# A nanobody against the DUF1871 domain-containing protein of Lottiidibacillus patelloidae

The starting design is a 124-residue nanobody (VHH) that sits across loops and helices of a DUF1871 domain-containing protein from Lottiidibacillus patelloidae. None of these binders has been made or tested, so all structures and binding effects are predictions.

Target sequence: MTIKWREERMRQLNEKILKIIHEWDPYRTEQFSNDAEAADVIQLVHSGLNIEKLSVEIKKVYDHSFEGDLPLSKCRNLAEKVHELFMNSSC

Starting nanobody: QVQLVESGGGLVQAGDSLRLACAASGIIFSEVTMGWFRQAPGKEREYIARISKGKGLPYYADSVKGRYTISRDNAKNTAYLQMNSLKPEDTANYYCAALLIRRDYDDVPVTEYWGQGTQVTVSS

Computed backbone of the complex, before any changes:
Amino acid sequence: MTIKWREERMRQLNEKILKIIHEWDPYRTEQFSNDAEAADVIQLVHSGLNIEKLSVEIKKVYDHSFEGDLPLSKCRNLAEKVHELFMNSSC
Amino acid sequence: QVQLVESGGGLVQAGDSLRLACAASGIIFSEVTMGWFRQAPGKEREYIARISKGKGLPYYADSVKGRYTISRDNAKNTAYLQMNSLKPEDTANYYCAALLIRRDYDDVPVTEYWGQGTQVTVSS
């Protein structure tokens, strides 16, 4: 019973994280999907990194995928939002 | 003047393969990410695949993973979409696009270029 409750809570958390990532949209491309990058970021959020390390890892994900140079400050803005959400959902 | 011209569309039967090409001019091809999209009648445009500029790293939508392969030939300024095991559901107008991403201090200016499309029709 508690396993189903934890799974539903996890699903709701990931939906909220995904929404934040989609609204963030650092390249402002309406049609070029970043679903693969969003999945990687969600996995990074659950790995327990602090905001500074999470910012760097987000930058790596997007720089790898698009071969760009995404400003760390933009990545930190996302990291702060998703990290706060993750910490608020933890016990 | 940036121009993207798709070719290789046509009428095929279910199970067939097609190779689409997107010829680019007026840009430095090696500096853009290339993508393929499709739009079936009465539906919204659907992302299919993209390929990164330097390393040529491919990414696919789940709907086509395993059946389609994106590639690029920077010497010919051309991106390709190999479509295998075609289904009637793959019938659509197929578009290529180019994404130019730059950095200007803390800004990331982005320019999108779009082709006119090439029709693919898969009969049952």
């Amino acid at each position: 019973m508690t396993i189903k409750w934890r799974e539903e809570r996890m699903r709701q958390l990931n939906e909220k994280i995904l929404k934040i990532i989609h609204e963030w949209d650092p390249y402002r491309t309406e049609q070029f999907s970043n679903d693969a990058e969003a999945a990687d970021v969600i996995q990074l959020v659950h790995s327990g990194l602090n905001i500074e390390k999470l910012s760097v890892e987000i930058k790596k994900v997007y720089d790898h995928s698009f071969e760009g140079d995404l400003p760390l400050s933009k990545c930190r803005n996302l990291a702060e939002k998703v990290h706060e959400l993750f910490m608020n959902s933890s016990c | 003047q940036v121009q993207l011209v798709e070719s290789g569309g046509g009428l095929v039967q279910a199970g067939d393969s097609l190779r689409l090409a997107c010829a680019a001019s007026g840009i430095i091809f090696s500096e853009v990410t290339m993508g393929w999209f499709r739009q079936a009648p009465g539906k919204e445009r659907e992302y299919i695949a993209r390929i990164s500029k330097g390393k040529g790293l491919p990414y696919y939508a789940d709907s086509v993973k395993g059946r389609y392969t994106i590639s690029r030939d920077n010497a010919k300024n051309t991106a390709y979409l190999q479509m295998n095991s075609l289904k009637p559901e793959d019938t659509a107008n197929y578009y290529c696009a180019a994404l130019l991403i730059r950095r200007d201090y803390d800004d990331v200016p982005v320019t999108e270029y779009w082709g006119q499309g090439t029709q693919v029709t898969v009969s049952s």

Numbering runs sequentially along each chain and follows no antibody scheme. The binder's CDR2 lies along target H64 to E67, with binder R50 reaching to target E37. CDR3 covers target Y27, T29, F32 and F66 and extends to D69, P71 and K74. Framework residues meet target Q31 to S33. All substitutions are in the binder, and each round is built on and compared with the best design so far.

## Round 1: G56->S

G56->S is predicted to weaken binding sharply. The glycine only grazes target E67, yet with serine the nanobody has no reliable placement on the target. Glycine allows backbone angles that other residues resist, and CDR2 may need that freedom here. The starting design stays.

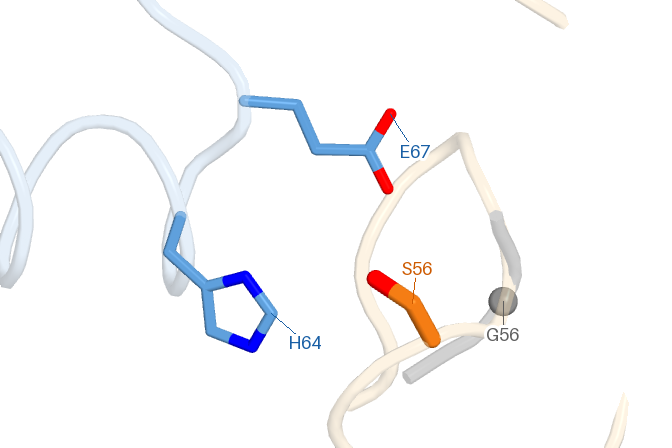
G56->S near target H64 and E67, with the variant laid onto the earlier pose, the old side chain gray, the new one orange and target residues blue. In every panel, a dashed line is a polar contact in that particular model; the text counts only contacts that most of the models share.

## Round 2: R50->F

With R50->F, predicted binding is far weaker. The arginine rests against target F32 and F66, hydrogen bonds to the S33 backbone and forms a salt bridge with E37. Phenylalanine can supply neither polar interaction, which may be why no convincing complex emerges. R50 is retained.

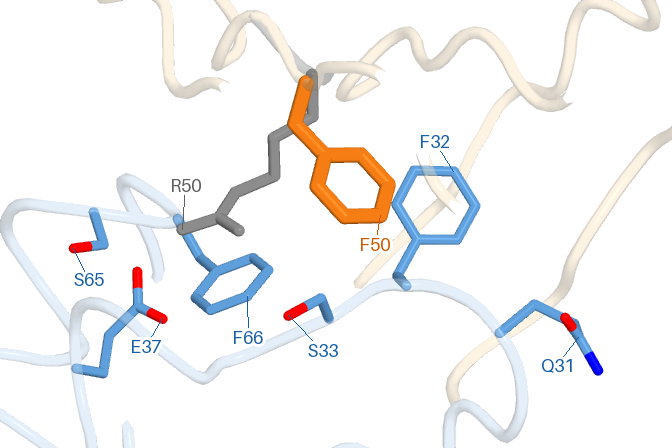
R50->F laid onto the earlier pose, among target F32, S33, E37 and F66.

## Round 3: R50->K/L57->Y/R103->F

The combination R50->K/L57->Y/R103->F is predicted to weaken binding severely, and the binder's position becomes uncertain. Lysine keeps the charge that faced target E37 but lacks arginine's broad hydrogen-bonding tip. Tyrosine adds bulk where leucine touched target H64, and phenylalanine cannot keep the salt bridge to target D69. Any of these could be responsible, and all are dropped.

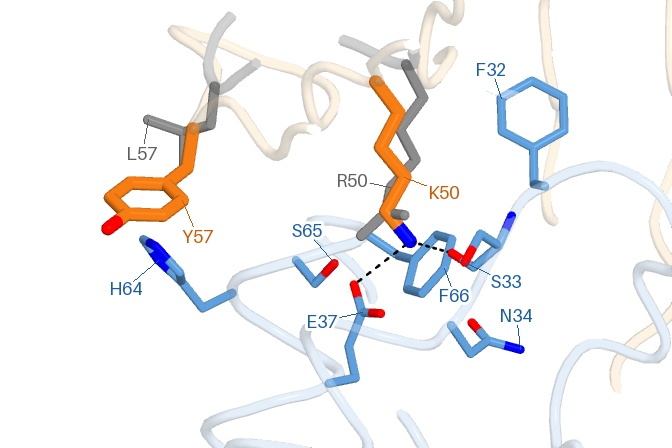
R50->K and L57->Y with target F32, E37, H64 and F66.

## Round 4: V110->T

V110->T is predicted to strengthen binding. Valine lies against target Y27 and T29. The similarly shaped threonine gives up T29, stays on Y27 and adds a hydrogen bond to its backbone. A hydroxyl seems to suit this spot, though the gain need not rest on that bond. This becomes the best design so far.

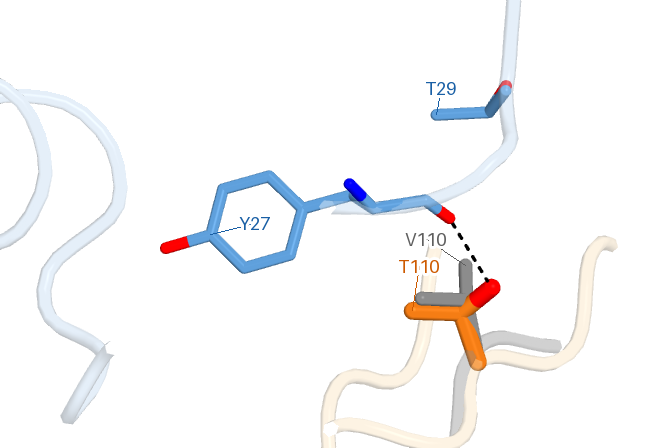
V110->T beside target Y27 and T29.

## Round 5: E31->D/T33->N/K55->R

Stronger binding is predicted for E31->D/T33->N/K55->R. Binder position 31 has no lasting target contact in either form. At 33, threonine's packing on target F32 gives way to an asparagine hydrogen bond with the F66 backbone. R55 keeps the backbone bond to target E67, but its side chain turns from E67 to H64, packing there and hydrogen bonding to both ring and backbone.

Binder R50 also gains a bond to the target S65 backbone, while binder Y59 loses its bond to S65. Better pairing with the target's backbone may help, but no single substitution can be credited. All three carry forward.

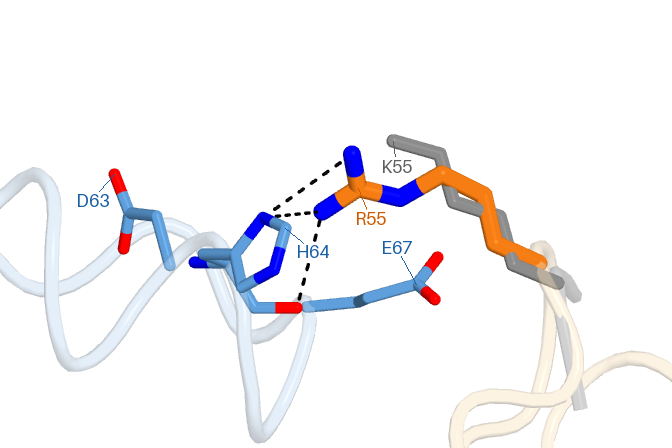
K55->R near target D63, H64 and E67.

## Round 6: R55->Y

R55->Y leaves predicted binding about the same. Tyrosine loses the contacts with target H64, leans on E67 and preserves the backbone bond to it, amid small shifts elsewhere. The arginine's bonds to H64 therefore appear replaceable. R55 remains.

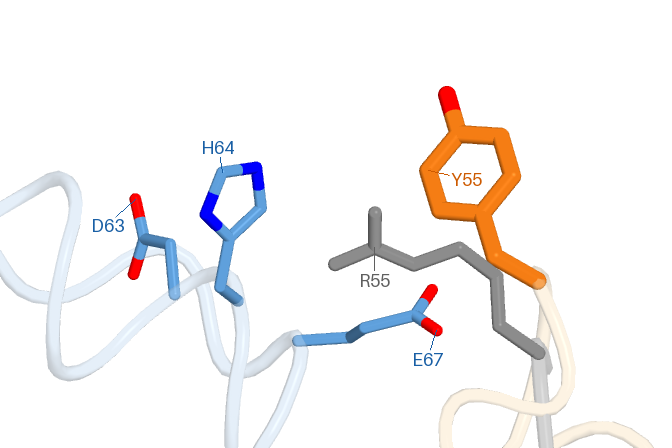
R55->Y near target D63, H64 and E67.

## Round 7: R103->M

R103->M is predicted to weaken binding greatly. Arginine forms a salt bridge with target D69, hydrogen bonds to its backbone and touches P71, whereas methionine merely rests on D69. Removing a positive charge near target K59 does not compensate, nor does a new salt bridge from binder R55 to target E67. The polar grip on D69 appears important, and R103 stays.

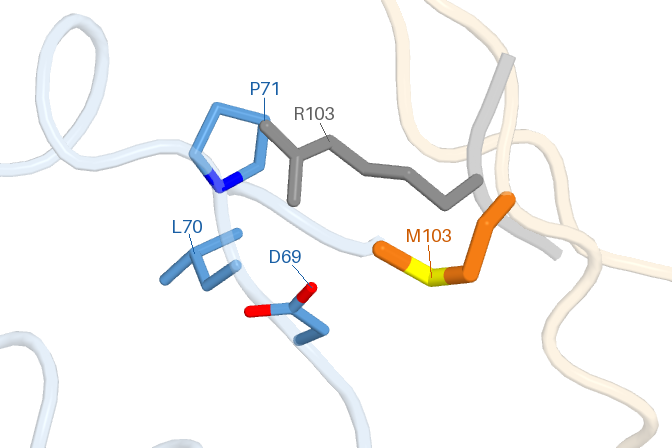
R103->M with target D69, L70 and P71.

## Round 8: L99->I

Predicted binding weakens with L99->I. Leucine spans target T29, F32 and F66, while isoleucine reaches only F32, and binder E112 loses its own contact with F32. The two isomers are similarly hydrophobic, so shape is the likely issue: isoleucine branches closer to the backbone and covers this patch less well. Leucine is kept.

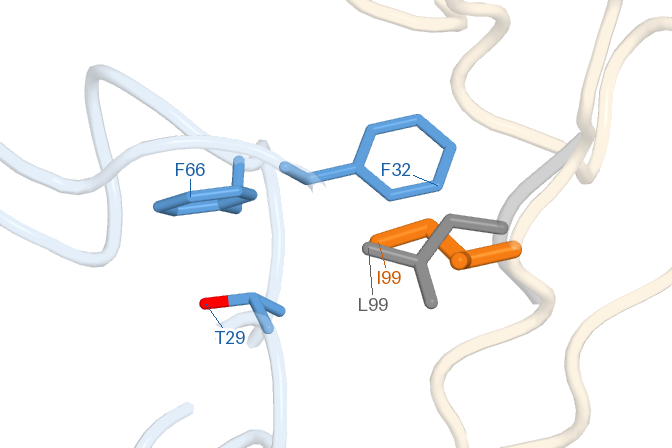
L99->I against target T29, F32 and F66.

## Round 9: R50->L

For R50->L, the prediction is much weaker binding. Leucine still packs against target F32 and F66, but the E37 salt bridge and the bonds to the S33 and S65 backbones vanish. New CDR3 contacts with target R28 and E30 do not offset this. Hydrophobic contact alone seems insufficient here, and the substitution is discarded.

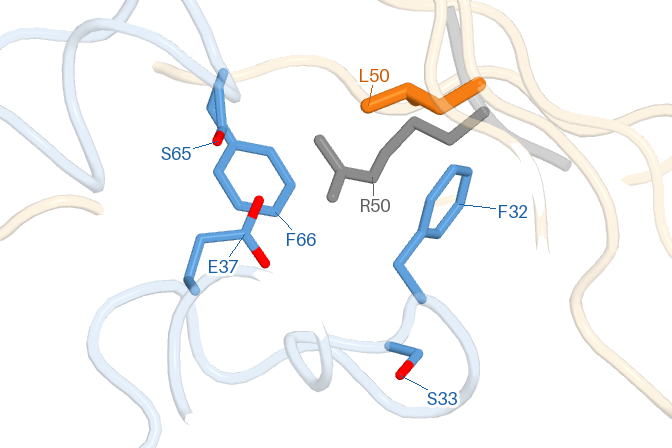
R50->L among target F32, S33, E37, S65 and F66.

## Round 10: G56->K

G56->K is predicted to weaken binding. Lysine lies against target H64 and E67, more contact than glycine makes, but binder R55 loses its hydrogen bonds to H64 and binder R50 its bond to the target S33 backbone. Since both a small and a long side chain fare worse than glycine, loop conformation is a likelier cause than size. G56 stays.

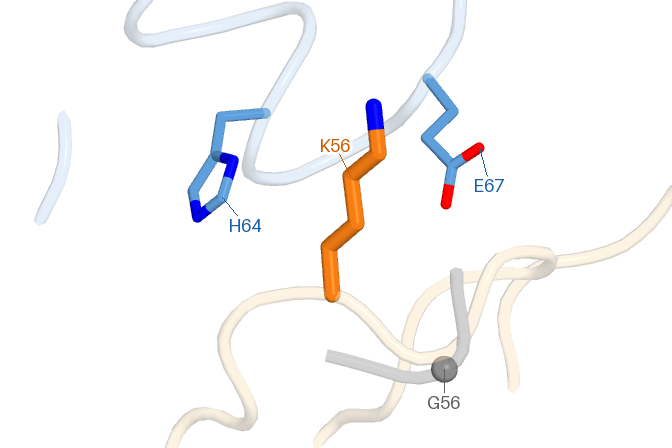
G56->K beside target H64 and E67, with the old binder laid onto the new pose.

## Round 11: R50->I

A large loss of binding is predicted for R50->I, and the nanobody finds no dependable pose. Like phenylalanine and leucine, isoleucine offers nothing polar to target E37 or the S33 and S65 backbones, which probably accounts for the shared outcome. Arginine is retained.

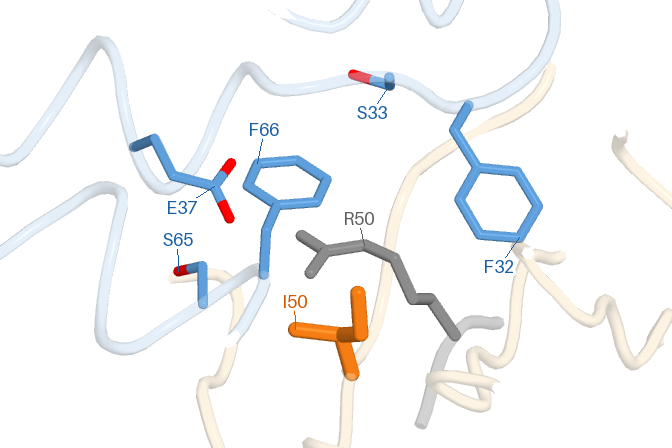
R50->I with target F32, S33, E37, S65 and F66.

## Round 12: N33->V/Y105->P/T110->V

Together, N33->V/Y105->P/T110->V are predicted to weaken binding. V33 packs against target F66 but cannot bond to its backbone as asparagine does. Where Y105 only brushed target P71, proline contacts P26, Y27 and L70, with a backbone bond to R28. V110 leaves target Y27 and just skims R28.

Binder R103 also loses target P71 and its bond to the D69 backbone. CDR3 seems to have shifted at the expense of established contacts, though the individual effects cannot be separated. None is adopted.

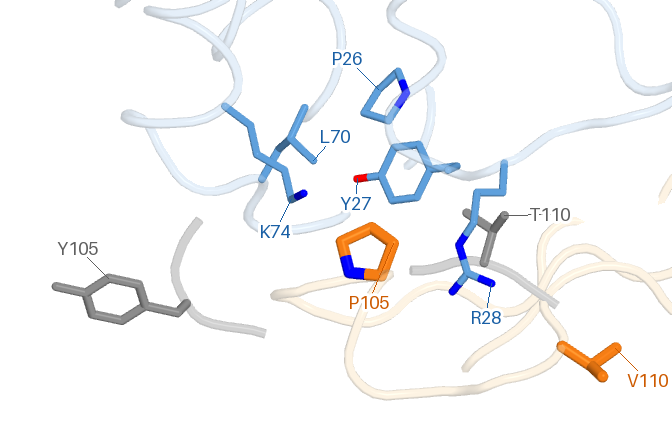
Y105->P and T110->V near target P26, Y27, R28 and L70, with the old binder laid onto the new pose.

## Round 13: L57->E/A97->S/L99->F

L57->E/A97->S/L99->F is predicted to weaken binding substantially. Each new side chain keeps its predecessor's target partners: H64 for E57, F32 for S97, and T29, F32 and F66 for F99. Elsewhere, binder R103 loses its salt bridge and backbone bond to target D69, and binder R50 its bond to the target S65 backbone. Added bulk or polarity may displace these arginines, but the responsible substitution is unknown. The set is dropped.

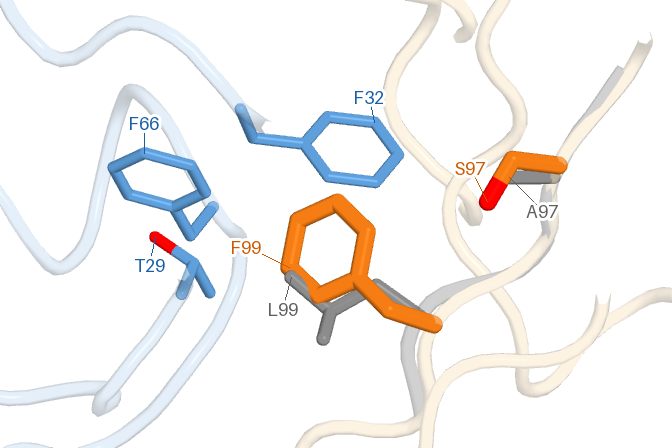
L99->F and A97->S by target T29, F32 and F66.

## Round 14: G54->R

G54->R is predicted to strengthen binding. Both residues hydrogen bond to target E67 through their backbone, and the only addition is binder N33 packing on target F66. These contacts do not really explain the gain, although extra positive charge near the acidic E67 could help without a steady salt bridge. The variant is now the best design so far.

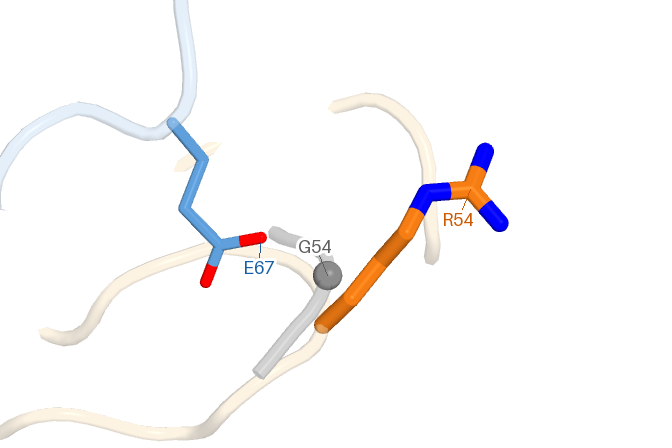
G54->R next to target E67.

## Round 15: T110->V

The reversal T110->V has little predicted effect on binding. Valine still packs on target Y27 but loses the bond to its backbone, and binder V108 slips off target L70. Threonine's advantage in round 4 thus seems to depend on the surrounding design, and its hydrogen bond looks optional here. T110 is kept.

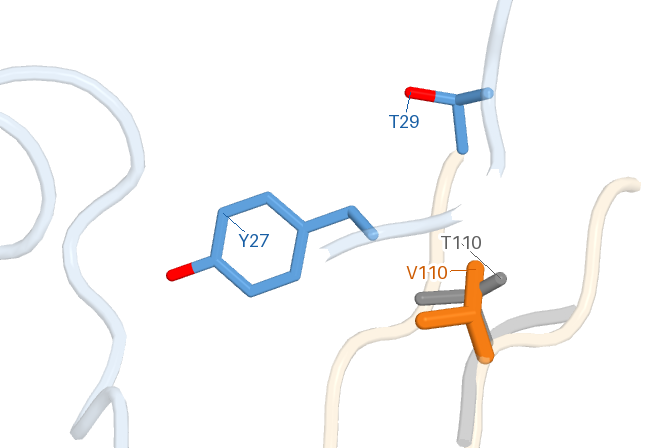
T110->V beside target Y27 and T29.

## Round 16: D104->E

With D104->E, binding is predicted to be essentially unchanged. Neither acidic side chain holds a target contact, so the extra length probably matters little. Binder V108 gains a backbone bond to target R28 without evident benefit. D104 stays.

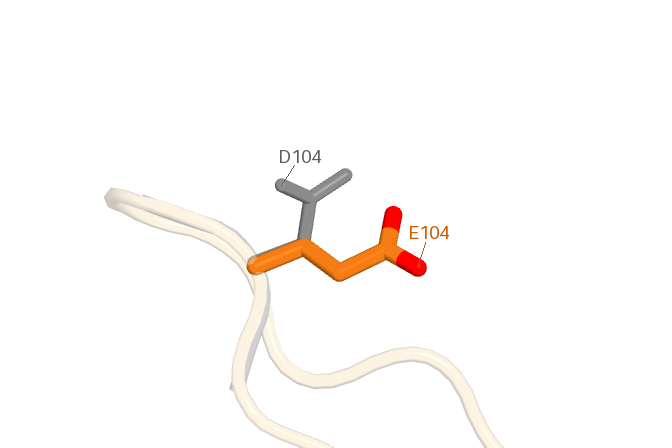
D104->E, with no target residue close enough to draw.

## Round 17: I28->T/L100->R/T110->V

No clear change in binding is predicted for I28->T/L100->R/T110->V. Binder positions 28 and 100 stay out of steady contact with the target, which may be why they tolerate polar replacements. V110 again keeps the packing on target Y27 without the hydrogen bond. The best design so far stands.

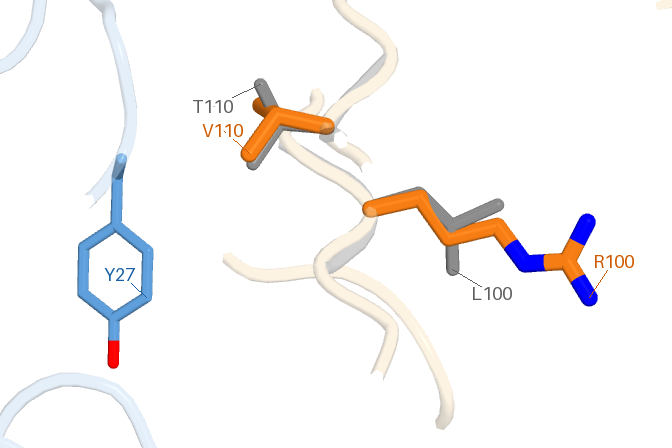
T110->V and L100->R, shown with target Y27.

## Round 18: Y59->L/L99->S/E112->H

Y59->L/L99->S/E112->H is predicted to weaken binding. L59 keeps target A36 but loses S65, and the small, polar S99 keeps F32 but loses T29 and F66. H112 stays on target F32 and trades a hydrogen bond with T29 for one with the R28 backbone. Binder N33, R50 and T110 also lose contacts. Reduced coverage at 99 would echo round 8, but it is not isolated here. These substitutions are left out.

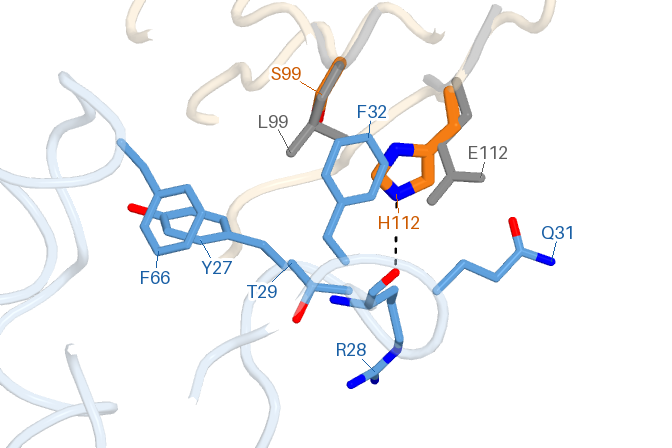
E112->H and L99->S with target R28, T29, F32 and F66.

## The final design

The best design overall is the one from round 14, carrying E31->D/T33->N/G54->R/K55->R/V110->T. It is predicted to bind far more strongly than the starting nanobody, and its modelled interface is confident.

Final nanobody: QVQLVESGGGLVQAGDSLRLACAASGIIFSDVNMGWFRQAPGKEREYIARISKRRGLPYYADSVKGRYTISRDNAKNTAYLQMNSLKPEDTANYYCAALLIRRDYDDVPTTEYWGQGTQVTVSS

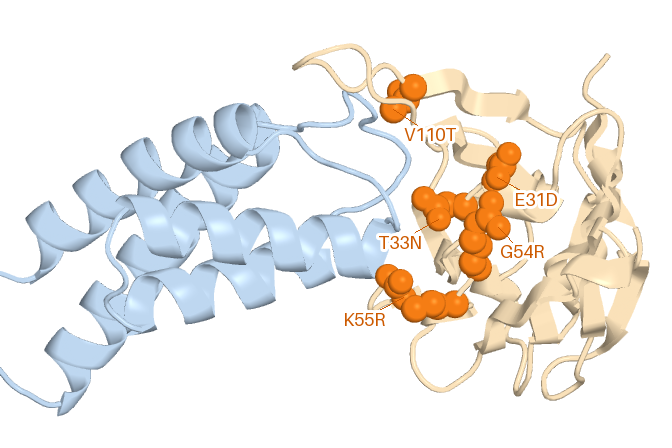
The whole final complex, with the target pale blue, the binder pale orange and side chains that differ from the start as orange spheres.

## What this target wants from a binder

The predictions favor arginine at binder positions 50 and 103. R50 combines packing on target F32 and F66 with a salt bridge to E37 and bonds to the S33 and S65 backbones. R103 holds target D69 by both charge and backbone. Hydrophobic replacements at either position greatly weaken predicted binding, and lysine at 50 was tried only alongside other substitutions.

Over target T29, F32 and F66, the predictions favor leucine at binder 99, where even isoleucine does worse. Binder F37, A97, I101 and V108 supply further hydrophobic contact, though none was varied alone.

Along target H64 to E67, the favored CDR2 has arginine at 54, glycine at 56 and backbone hydrogen bonds to E67. Binder N33 bonds to the target F66 backbone, but its benefit is not isolated. There is more freedom at binder 55 (arginine or tyrosine), at 110 (threonine or, in the final context, valine) and at the non-contacting positions 28, 100 and 104.

The predictions argue against removing either anchoring arginine, adding a side chain at 56, reshaping L99, or gaining peripheral contacts at the cost of the bonds made by R50 and R103.